Biochemist: The target is a PepSY domain-containing protein from an unclassified Bradyrhizobium: MPAAAGDHDKGAPDAVRRAVEAGEIRSLADILASLRGKLPGEIAGVEIERARGRWIYEFRLIDDKGRLYEAHVDARSGEIERIKEK

The starting antibody Fv, numbered sequentially along its heavy (HC) and light (LC) chains, is: VH: QVQLVQSGAEVKKPGASVKVSCKASGYTLTSSFNNWVRQAPGQGLEWMGWIGLRSGKTNYAQKVQGRVTMTADTSTSTAYMDLRSLRSDDTAVYYCARKPRENEEVSPPAMVVWGQGTTVTVSS VL: DIVMTQTPLSLSVTPGQPASISCKSSQSLGEKIFLPILYWYLQKPGQPPQLLIYENTNRFSGVPDRFSGSGSGTDFTLKISRVEAEDVGIYYCMQLRDFLFTFGQGTKVEIK

Predicted starting complex, target first:
Amino acid sequence: MPAAAGDHDKGAPDAVRRAVEAGEIRSLADILASLRGKLPGEIAGVEIERARGRWIYEFRLIDDKGRLYEAHVDARSGEIERIKEK
Amino acid sequence: QVQLVQSGAEVKKPGASVKVSCKASGYTLTSSFNNWVRQAPGQGLEWMGWIGLRSGKTNYAQKVQGRVTMTADTSTSTAYMDLRSLRSDDTAVYYCARKPRENEEVSPPAMVVWGQGTTVTVSS
Amino acid sequence: DIVMTQTPLSLSVTPGQPASISCKSSQSLGEKIFLPILYWYLQKPGQPPQLLIYENTNRFSGVPDRFSGSGSGTDFTLKISRVEAEDVGIYYCMQLRDFLFTFGQGTKVEIK
Repeated sequence: MPAAAGDHDKGAPDAVRRAVEAGEIRSLADILASLRGKLPGEIAGVEIERARGRWIYEFRLIDDKGRLYEAHVDARSGEIERIKEK
Repeated sequence: QVQLVQSGAEVKKPGASVKVSCKASGYTLTSSFNNWVRQAPGQGLEWMGWIGLRSGKTNYAQKVQGRVTMTADTSTSTAYMDLRSLRSDDTAVYYCARKPRENEEVSPPAMVVWGQGTTVTVSS
Repeated sequence: DIVMTQTPLSLSVTPGQPASISCKSSQSLGEKIFLPILYWYLQKPGQPPQLLIYENTNRFSGVPDRFSGSGSGTDFTLKISRVEAEDVGIYYCMQLRDFLFTFGQGTKVEIK
């Protein structure tokens, strides 16, 4: 049986914290510093997901014209993998 | 150096509206967003929403959705917050806050520079 | 429903002693996992709030190094290594999460 959404949510933040503490991925704070000036707009939110054995930070962005973007950033390397206007 | 100067204190009756202004001075309007935050007497800070200063796009806190309208005039570097259908529990100090471009290290739409506050009193 | 829970709500501290304030962001019930971006503010009596810590751990310009922020995921802490008289006021955490800002309830810090 899949865990309840609340249980899943609890598990994912803890797993991210542990991955950062173990040096497997970079912290959100470190990633934010490295991304300064490189994104098309301002960060209004961030998701975390696990895909194909990797952690991905998904940044929600809004520019000064109100356009929305999503940027996928590999949590280990800090590389921007793609940016897509929504 | 950016300063945010707000309009003066207001006294209103229940059911009325109030419009607070927030003007940036000390050159240049470099912020992308203007936030509004209020604080009832003896209470904590409550975020009300933000407006994109060039886009006019707004995002309101659920508690005030439907009663608030935020607007901006980029030619005068002024943001406005209009709160309608006032109730006694809207009595508060209303702050505007922005992130100047010179504070590159802080992610917008964060709040770095704050206005002096505008006291709005709603009483019968 | 995004809620920030701040504890304690009040601290009375002997000058020169440490203080610690905790903030927790509520769990999401949706399928997407949004992470908070966390800030700390100090509101001194009669003043607007002033930024202390941005983006979880970074001290803002001019903030003394006795202030430090830590935490990740949904749990965050502000520490003051040695409280001084000028540190009196109400401390707020604030999160950015899914386009919304949410303040904690505030922690009043007093000197005893």

Structural biologist: Every structure and effect on binding here is a computational prediction, not a measurement.

Biochemist: Do HC K57I, LC I37W and LC E55F together weaken or strengthen binding?

Structural biologist: They weaken predicted binding greatly. Originally HC K57 hydrogen-bonds to target G66's backbone, LC I37 rests against target L32 and V46, and LC E55 pairs with target R36. The candidate cannot be placed reliably; crowding and lost polar contacts are both plausible causes.

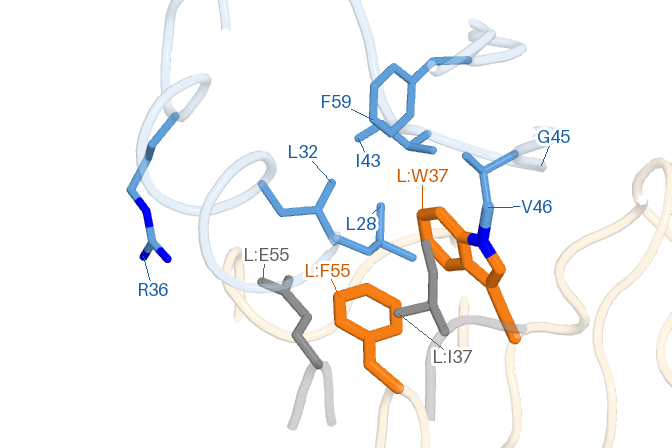
LC I37W and E55F near target L32, R36 and V46, with old side chains gray, new ones orange and target residues blue. Here and below, any dashes link polar atoms that lie close in one sampled model; only those that persist from model to model count as bonds in the text.

Biochemist: How would you describe the impact of HC E104P?

Structural biologist: Strongly negative, as modelled. This CDR-H3 glutamate only grazes target R36, yet proline leaves no dependable binding mode, perhaps because it distorts the loop.

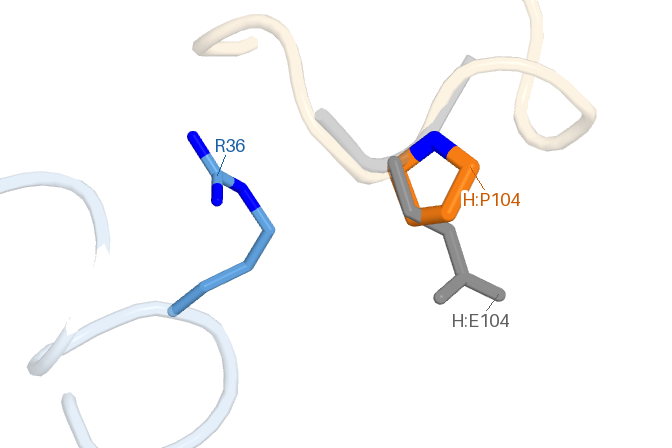
HC E104P overlaid on the earlier pose, beside target R36.

Biochemist: Is LC S28G beneficial, detrimental or neutral?

Structural biologist: Neutral in the prediction. Neither residue holds a target contact from this CDR-L1 position. A salt bridge appears between HC K99 and target E42, but the substitution isn't kept.

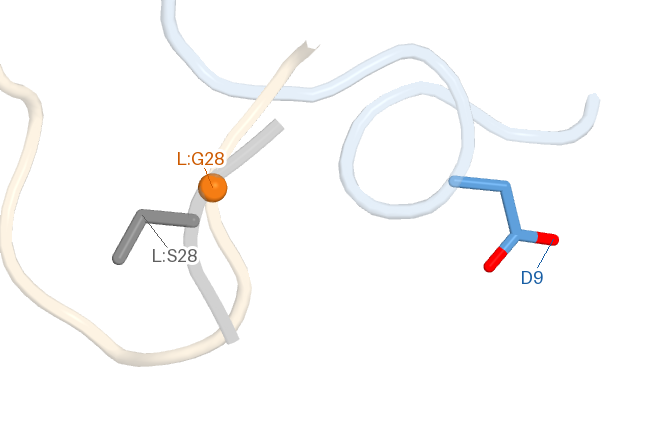
LC S28G near target D9.

Biochemist: How does HC R54Y rank against the parent sequence?

Structural biologist: About level, computationally, so the parent stays. In CDR-H2, tyrosine still lies against target D64. Losing arginine's salt bridge there may be offset by removing repulsion from target K65.

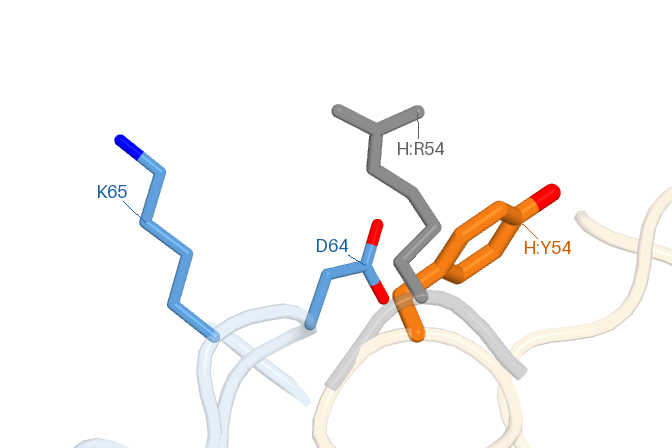
HC R54Y beside target D64 and K65.

Biochemist: Explain what HC N103D does to binding.

Structural biologist: It enhances predicted binding, and this candidate becomes the parent sequence. Neither asparagine nor aspartate steadily touches the target from this CDR-H3 position, so contacts don't explain the gain.

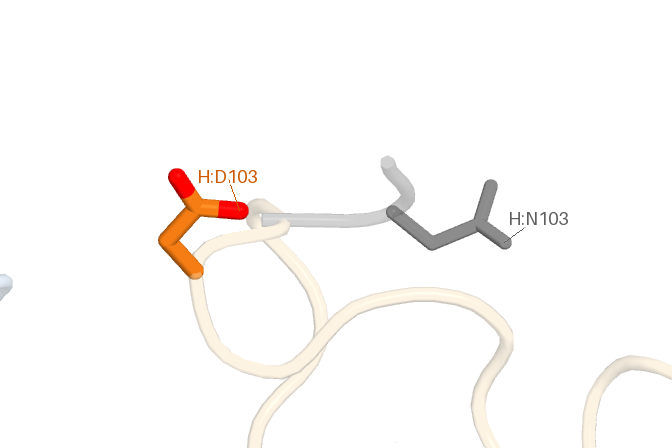
HC N103D, with the old binder overlaid on the new pose and no target residue close enough to draw.

Biochemist: Does HC R54G weaken or strengthen binding?

Structural biologist: It weakens modelled binding. Glycine gives up the salt bridge and nearly all packing with target D64. Since tyrosine is tolerated, the packing may matter more than the charge.

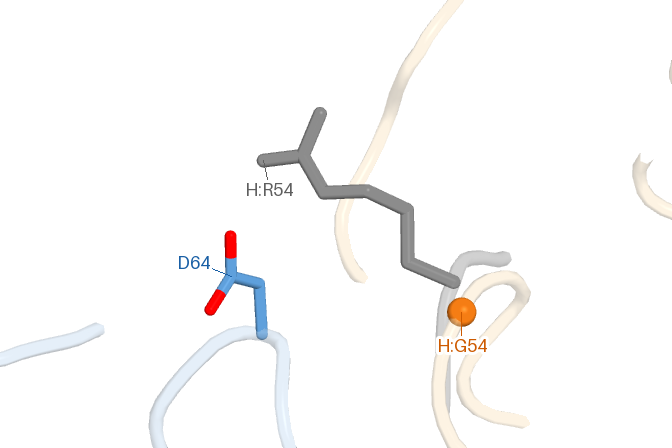
HC R54G beside target D64.

Biochemist: What is the impact of LC I37F with LC L96V?

Structural biologist: Very negative, the prediction says. LC V96 keeps the contact with target A44, but LC F37 leaves target L32 for L28 and E47, retaining V46. The binder shifts, and LC E55 loses its bridge to target R36. I suspect the bulky ring, though neither substitution is isolated.

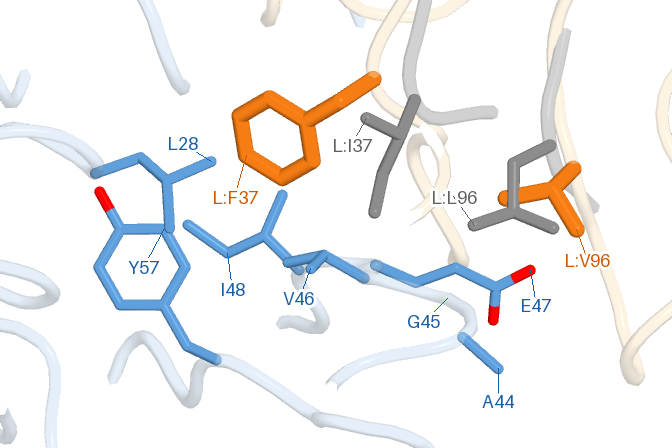
LC I37F and L96V near target L28, A44, V46 and E47, with the old binder overlaid on the new pose.

Biochemist: Which label fits LC I33Y with LC T57Y?

Structural biologist: Severely detrimental, as computed, with no reliable placement. LC I33 nestles against target A12 and I48 and shares a backbone hydrogen bond with I48, while LC T57 merely brushes target A29. That makes position 33 the likelier cause.

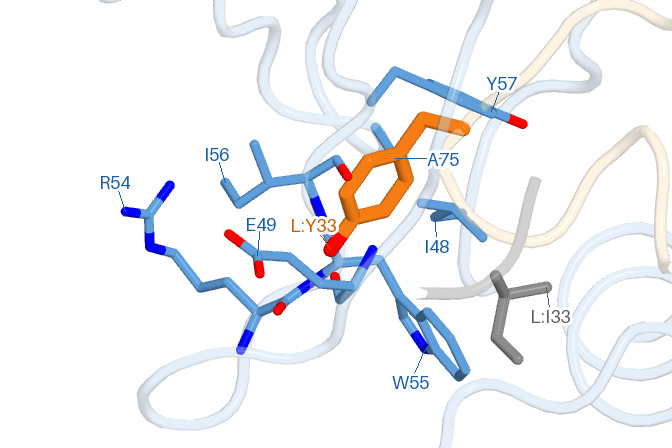
LC I33Y overlaid on the earlier pose, near target I48, W55 and Y57.

Biochemist: Where does a candidate with HC R54G, LC F34K and LC L38I rank?

Structural biologist: Above the parent sequence in predicted binding, so all three carry forward. HC G54 again loses the bridge to target D64, and LC position 38 makes no lasting contact either way. LC K34 lies against target E47, as phenylalanine does. Meanwhile LC K32 trades its salt bridge with target E47 for packing against E49 and E58, and LC L35 reaches target L28.

Since HC R54G alone hurts, the gain presumably involves the LC substitutions. Lysine would suit this acidic patch, but its effect isn't separated from LC L38I.

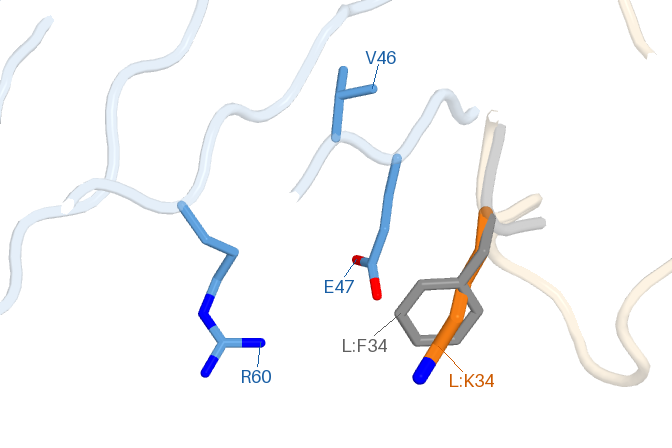
LC F34K near target V46, E47 and R60.

Biochemist: What does HC P108K do to binding?

Structural biologist: It leaves computed binding about unchanged and isn't kept. Proline's contact with target I43 disappears, and lysine finds no steady partner. At target E42, HC K99 gains packing, HC P109 loses it, and HC E102 brings a like charge close.

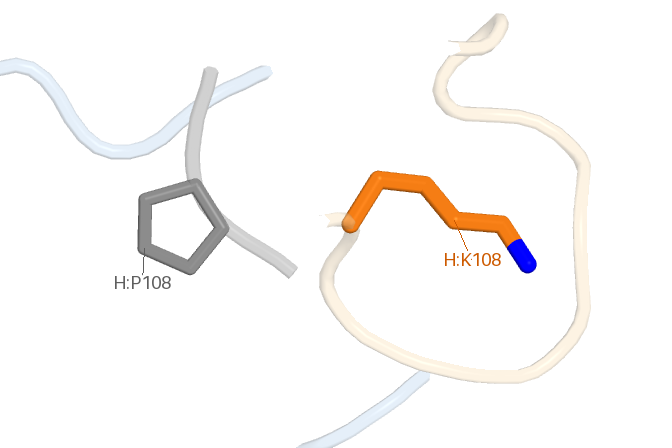
HC P108K, with the old binder overlaid on the new pose and no target residue close enough to draw.

Biochemist: Does LC Y54S strengthen binding or weaken it?

Structural biologist: It is predicted to weaken it. This framework tyrosine skims target R36, and serine loses that touch. So small a contact hardly explains the drop; the ring may also support neighbouring loops.

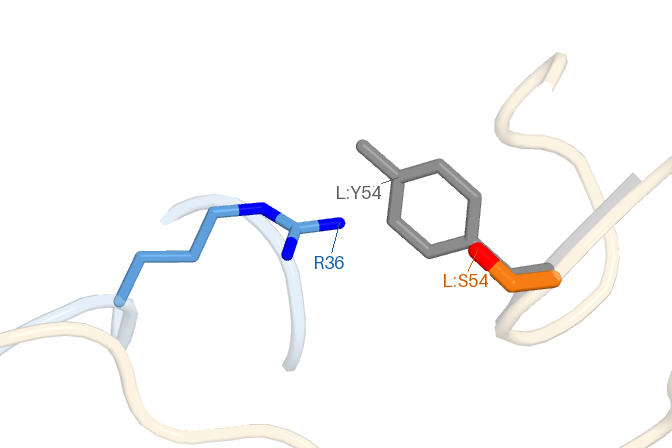
LC Y54S near target R36.

Biochemist: How would you describe the impact of HC P108K with HC P109L?

Structural biologist: Positive, by prediction, and both enter the parent sequence. The prolines touch target I43 and E42, respectively. Now HC K108 packs against target E42 and hydrogen-bonds to it through its own backbone, while HC L109 covers target E42 and A44. HC S107 adds a hydrogen bond to that glutamate, which loses its contact with HC F33 and its bridge to HC K99.

Because HC P108K alone is neutral, leucine appears decisive, by itself or with the lysine. Replacing both prolines may let CDR-H3 settle around the glutamate.

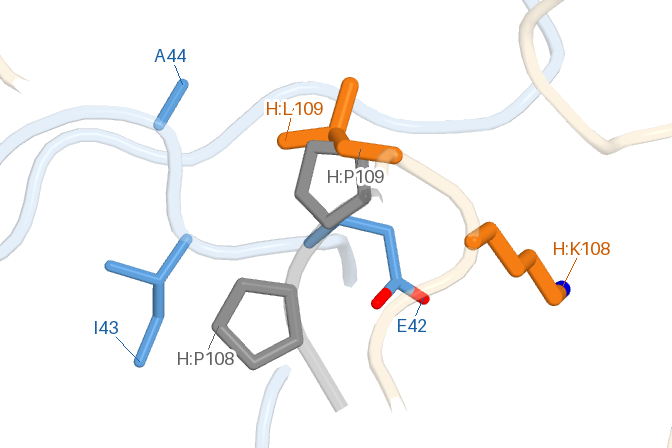
HC P108K and P109L beside target E42, I43 and A44.

Biochemist: Choose a label for LC I33F: beneficial, detrimental or neutral.

Structural biologist: Highly detrimental in the model. Isoleucine's fit against target A12 and I48 gives way to no trustworthy complex. This single substitution suggests the site cannot accommodate an aromatic ring, consistent with the tyrosine candidate.

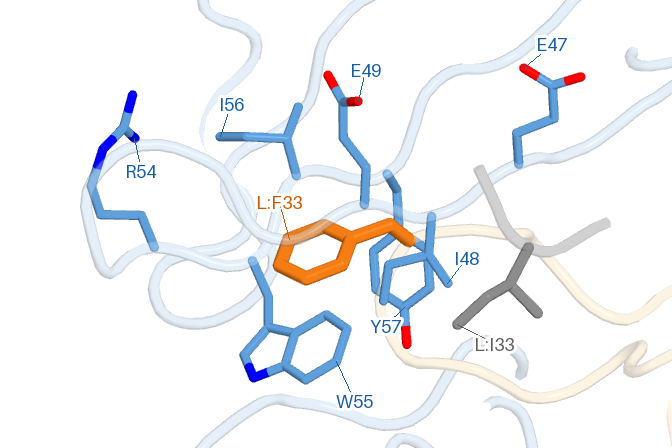
LC I33F overlaid on the earlier pose, near target I48, W55 and Y57.

Biochemist: How do LC L35N, E55T and D98P together rank?

Structural biologist: Far below the parent sequence in predicted binding, with no credible placement. LC L35 normally contacts target L28, I48 and Y57, a hydrophobic patch ill suited to asparagine. LC E55T removes the charge that pairs with target R36. LC D98P removes an acid near target E47 but may strain CDR-L3. Any of these could contribute.

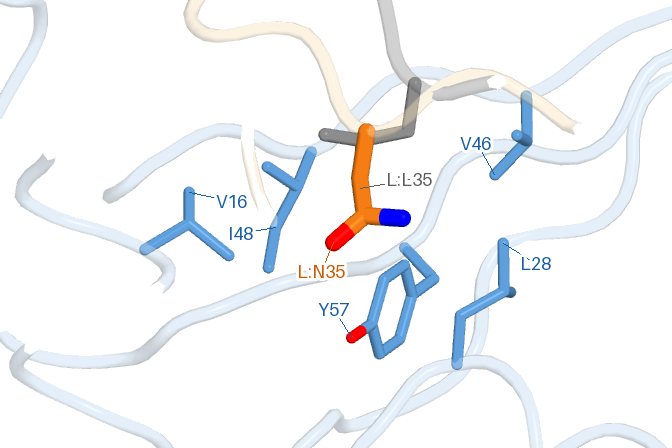
LC L35N near target L28, V46, I48 and Y57.

Biochemist: Explain what HC E105G with LC D98G does.

Structural biologist: The pair impairs modelled binding. HC G105 keeps the backbone hydrogen bond to target R36 but loses the packing. LC G98 sheds the like charge near target E47 and only grazes A44 and G45, while LC F99 gains target I62. Lost packing or looser loops may outweigh those benefits.

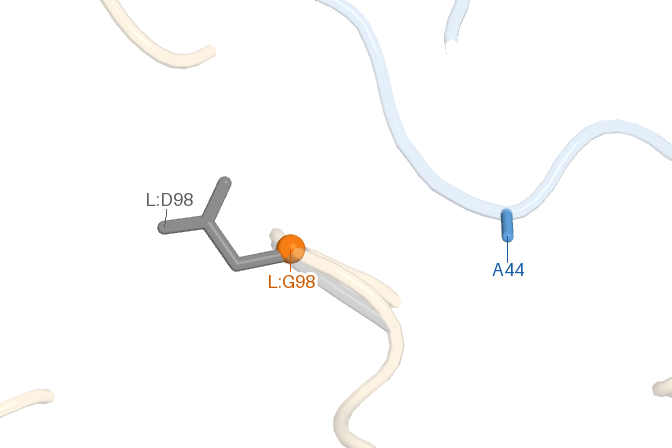
LC D98G near target A44.

Biochemist: Does HC K57F weaken or strengthen binding?

Structural biologist: Neither; predicted binding is steady, and the parent stays. Lysine scarcely reaches target G66, whereas phenylalanine leans on target I62, but that hydrophobic contact brings no evident advantage.

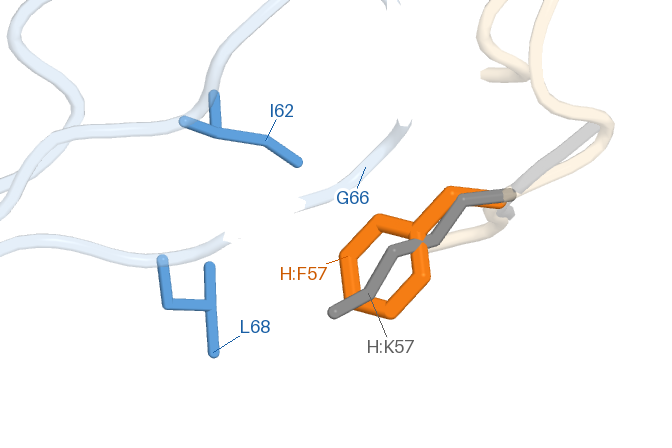
HC K57F near target I62, G66 and L68.

Biochemist: What is the impact of HC G54K, LC L35M and LC D98N?

Structural biologist: Strongly negative, as computed. HC K54, like glycine, hardly meets target D64. LC N98 gains a backbone hydrogen bond with target A44, and LC I33 and F99 pick up target P13 and I62, respectively. LC M35 keeps its backbone bond to target V46 and contacts V46 and I48, but loses L28 and Y57. That loss may be the cost, though the substitutions aren't separated.

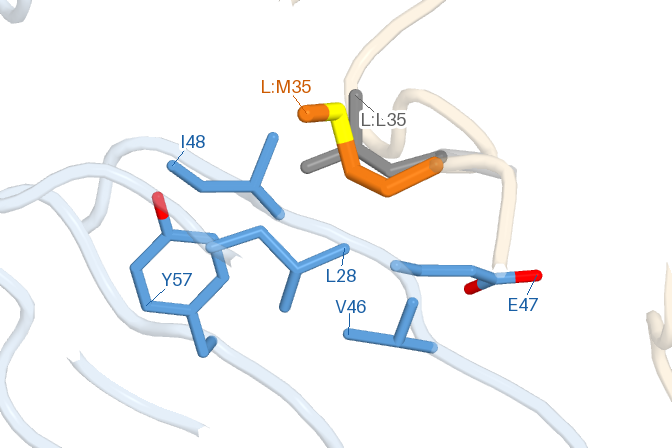
LC L35M near target L28, V46, I48 and Y57.

Biochemist: Which design is best overall?

Structural biologist: The one carrying HC R54G, N103D, P108K and P109L with LC F34K and L38I. It has a confidently modelled interface and ranks far above the start in predicted binding: VH: QVQLVQSGAEVKKPGASVKVSCKASGYTLTSSFNNWVRQAPGQGLEWMGWIGLGSGKTNYAQKVQGRVTMTADTSTSTAYMDLRSLRSDDTAVYYCARKPREDEEVSKLAMVVWGQGTTVTVSS VL: DIVMTQTPLSLSVTPGQPASISCKSSQSLGEKIKLPIIYWYLQKPGQPPQLLIYENTNRFSGVPDRFSGSGSGTDFTLKISRVEAEDVGIYYCMQLRDFLFTFGQGTKVEIK

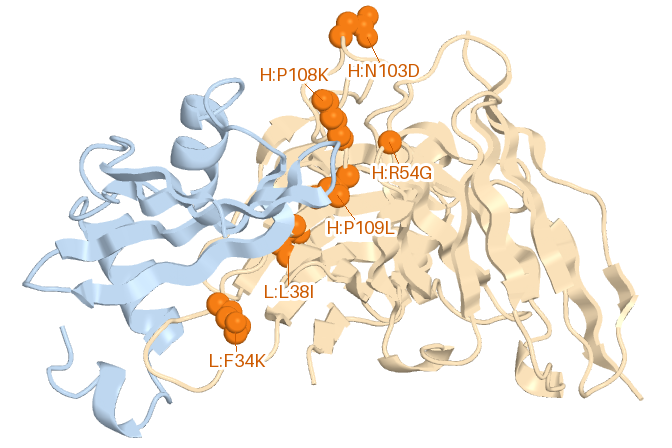
The final complex, with the target pale blue, the binder pale orange and side chains that differ from the start as orange spheres.

Biochemist: So what does this target want from a binder?

Structural biologist: The predictions favor backbone pairing with its strand residues: LC I33 with target I48, LC L35 with target V46, and LC F99 with target A44. Around those bonds, they favor branched aliphatic side chains at LC 33, 35 and 37. The best design also sets LC K32 and K34 against target E47, E49 and E58, meets target R36 with LC E55 and HC E105, and surrounds target E42 with hydrogen bonds from HC S107 and K108 and packing from HC L109.

They disfavor aromatics at LC 33, proline at HC 104 and serine in place of LC Y54. Less certainly, since those substitutions come in combinations, they disfavor aromatics at LC 37 and replacing LC L35.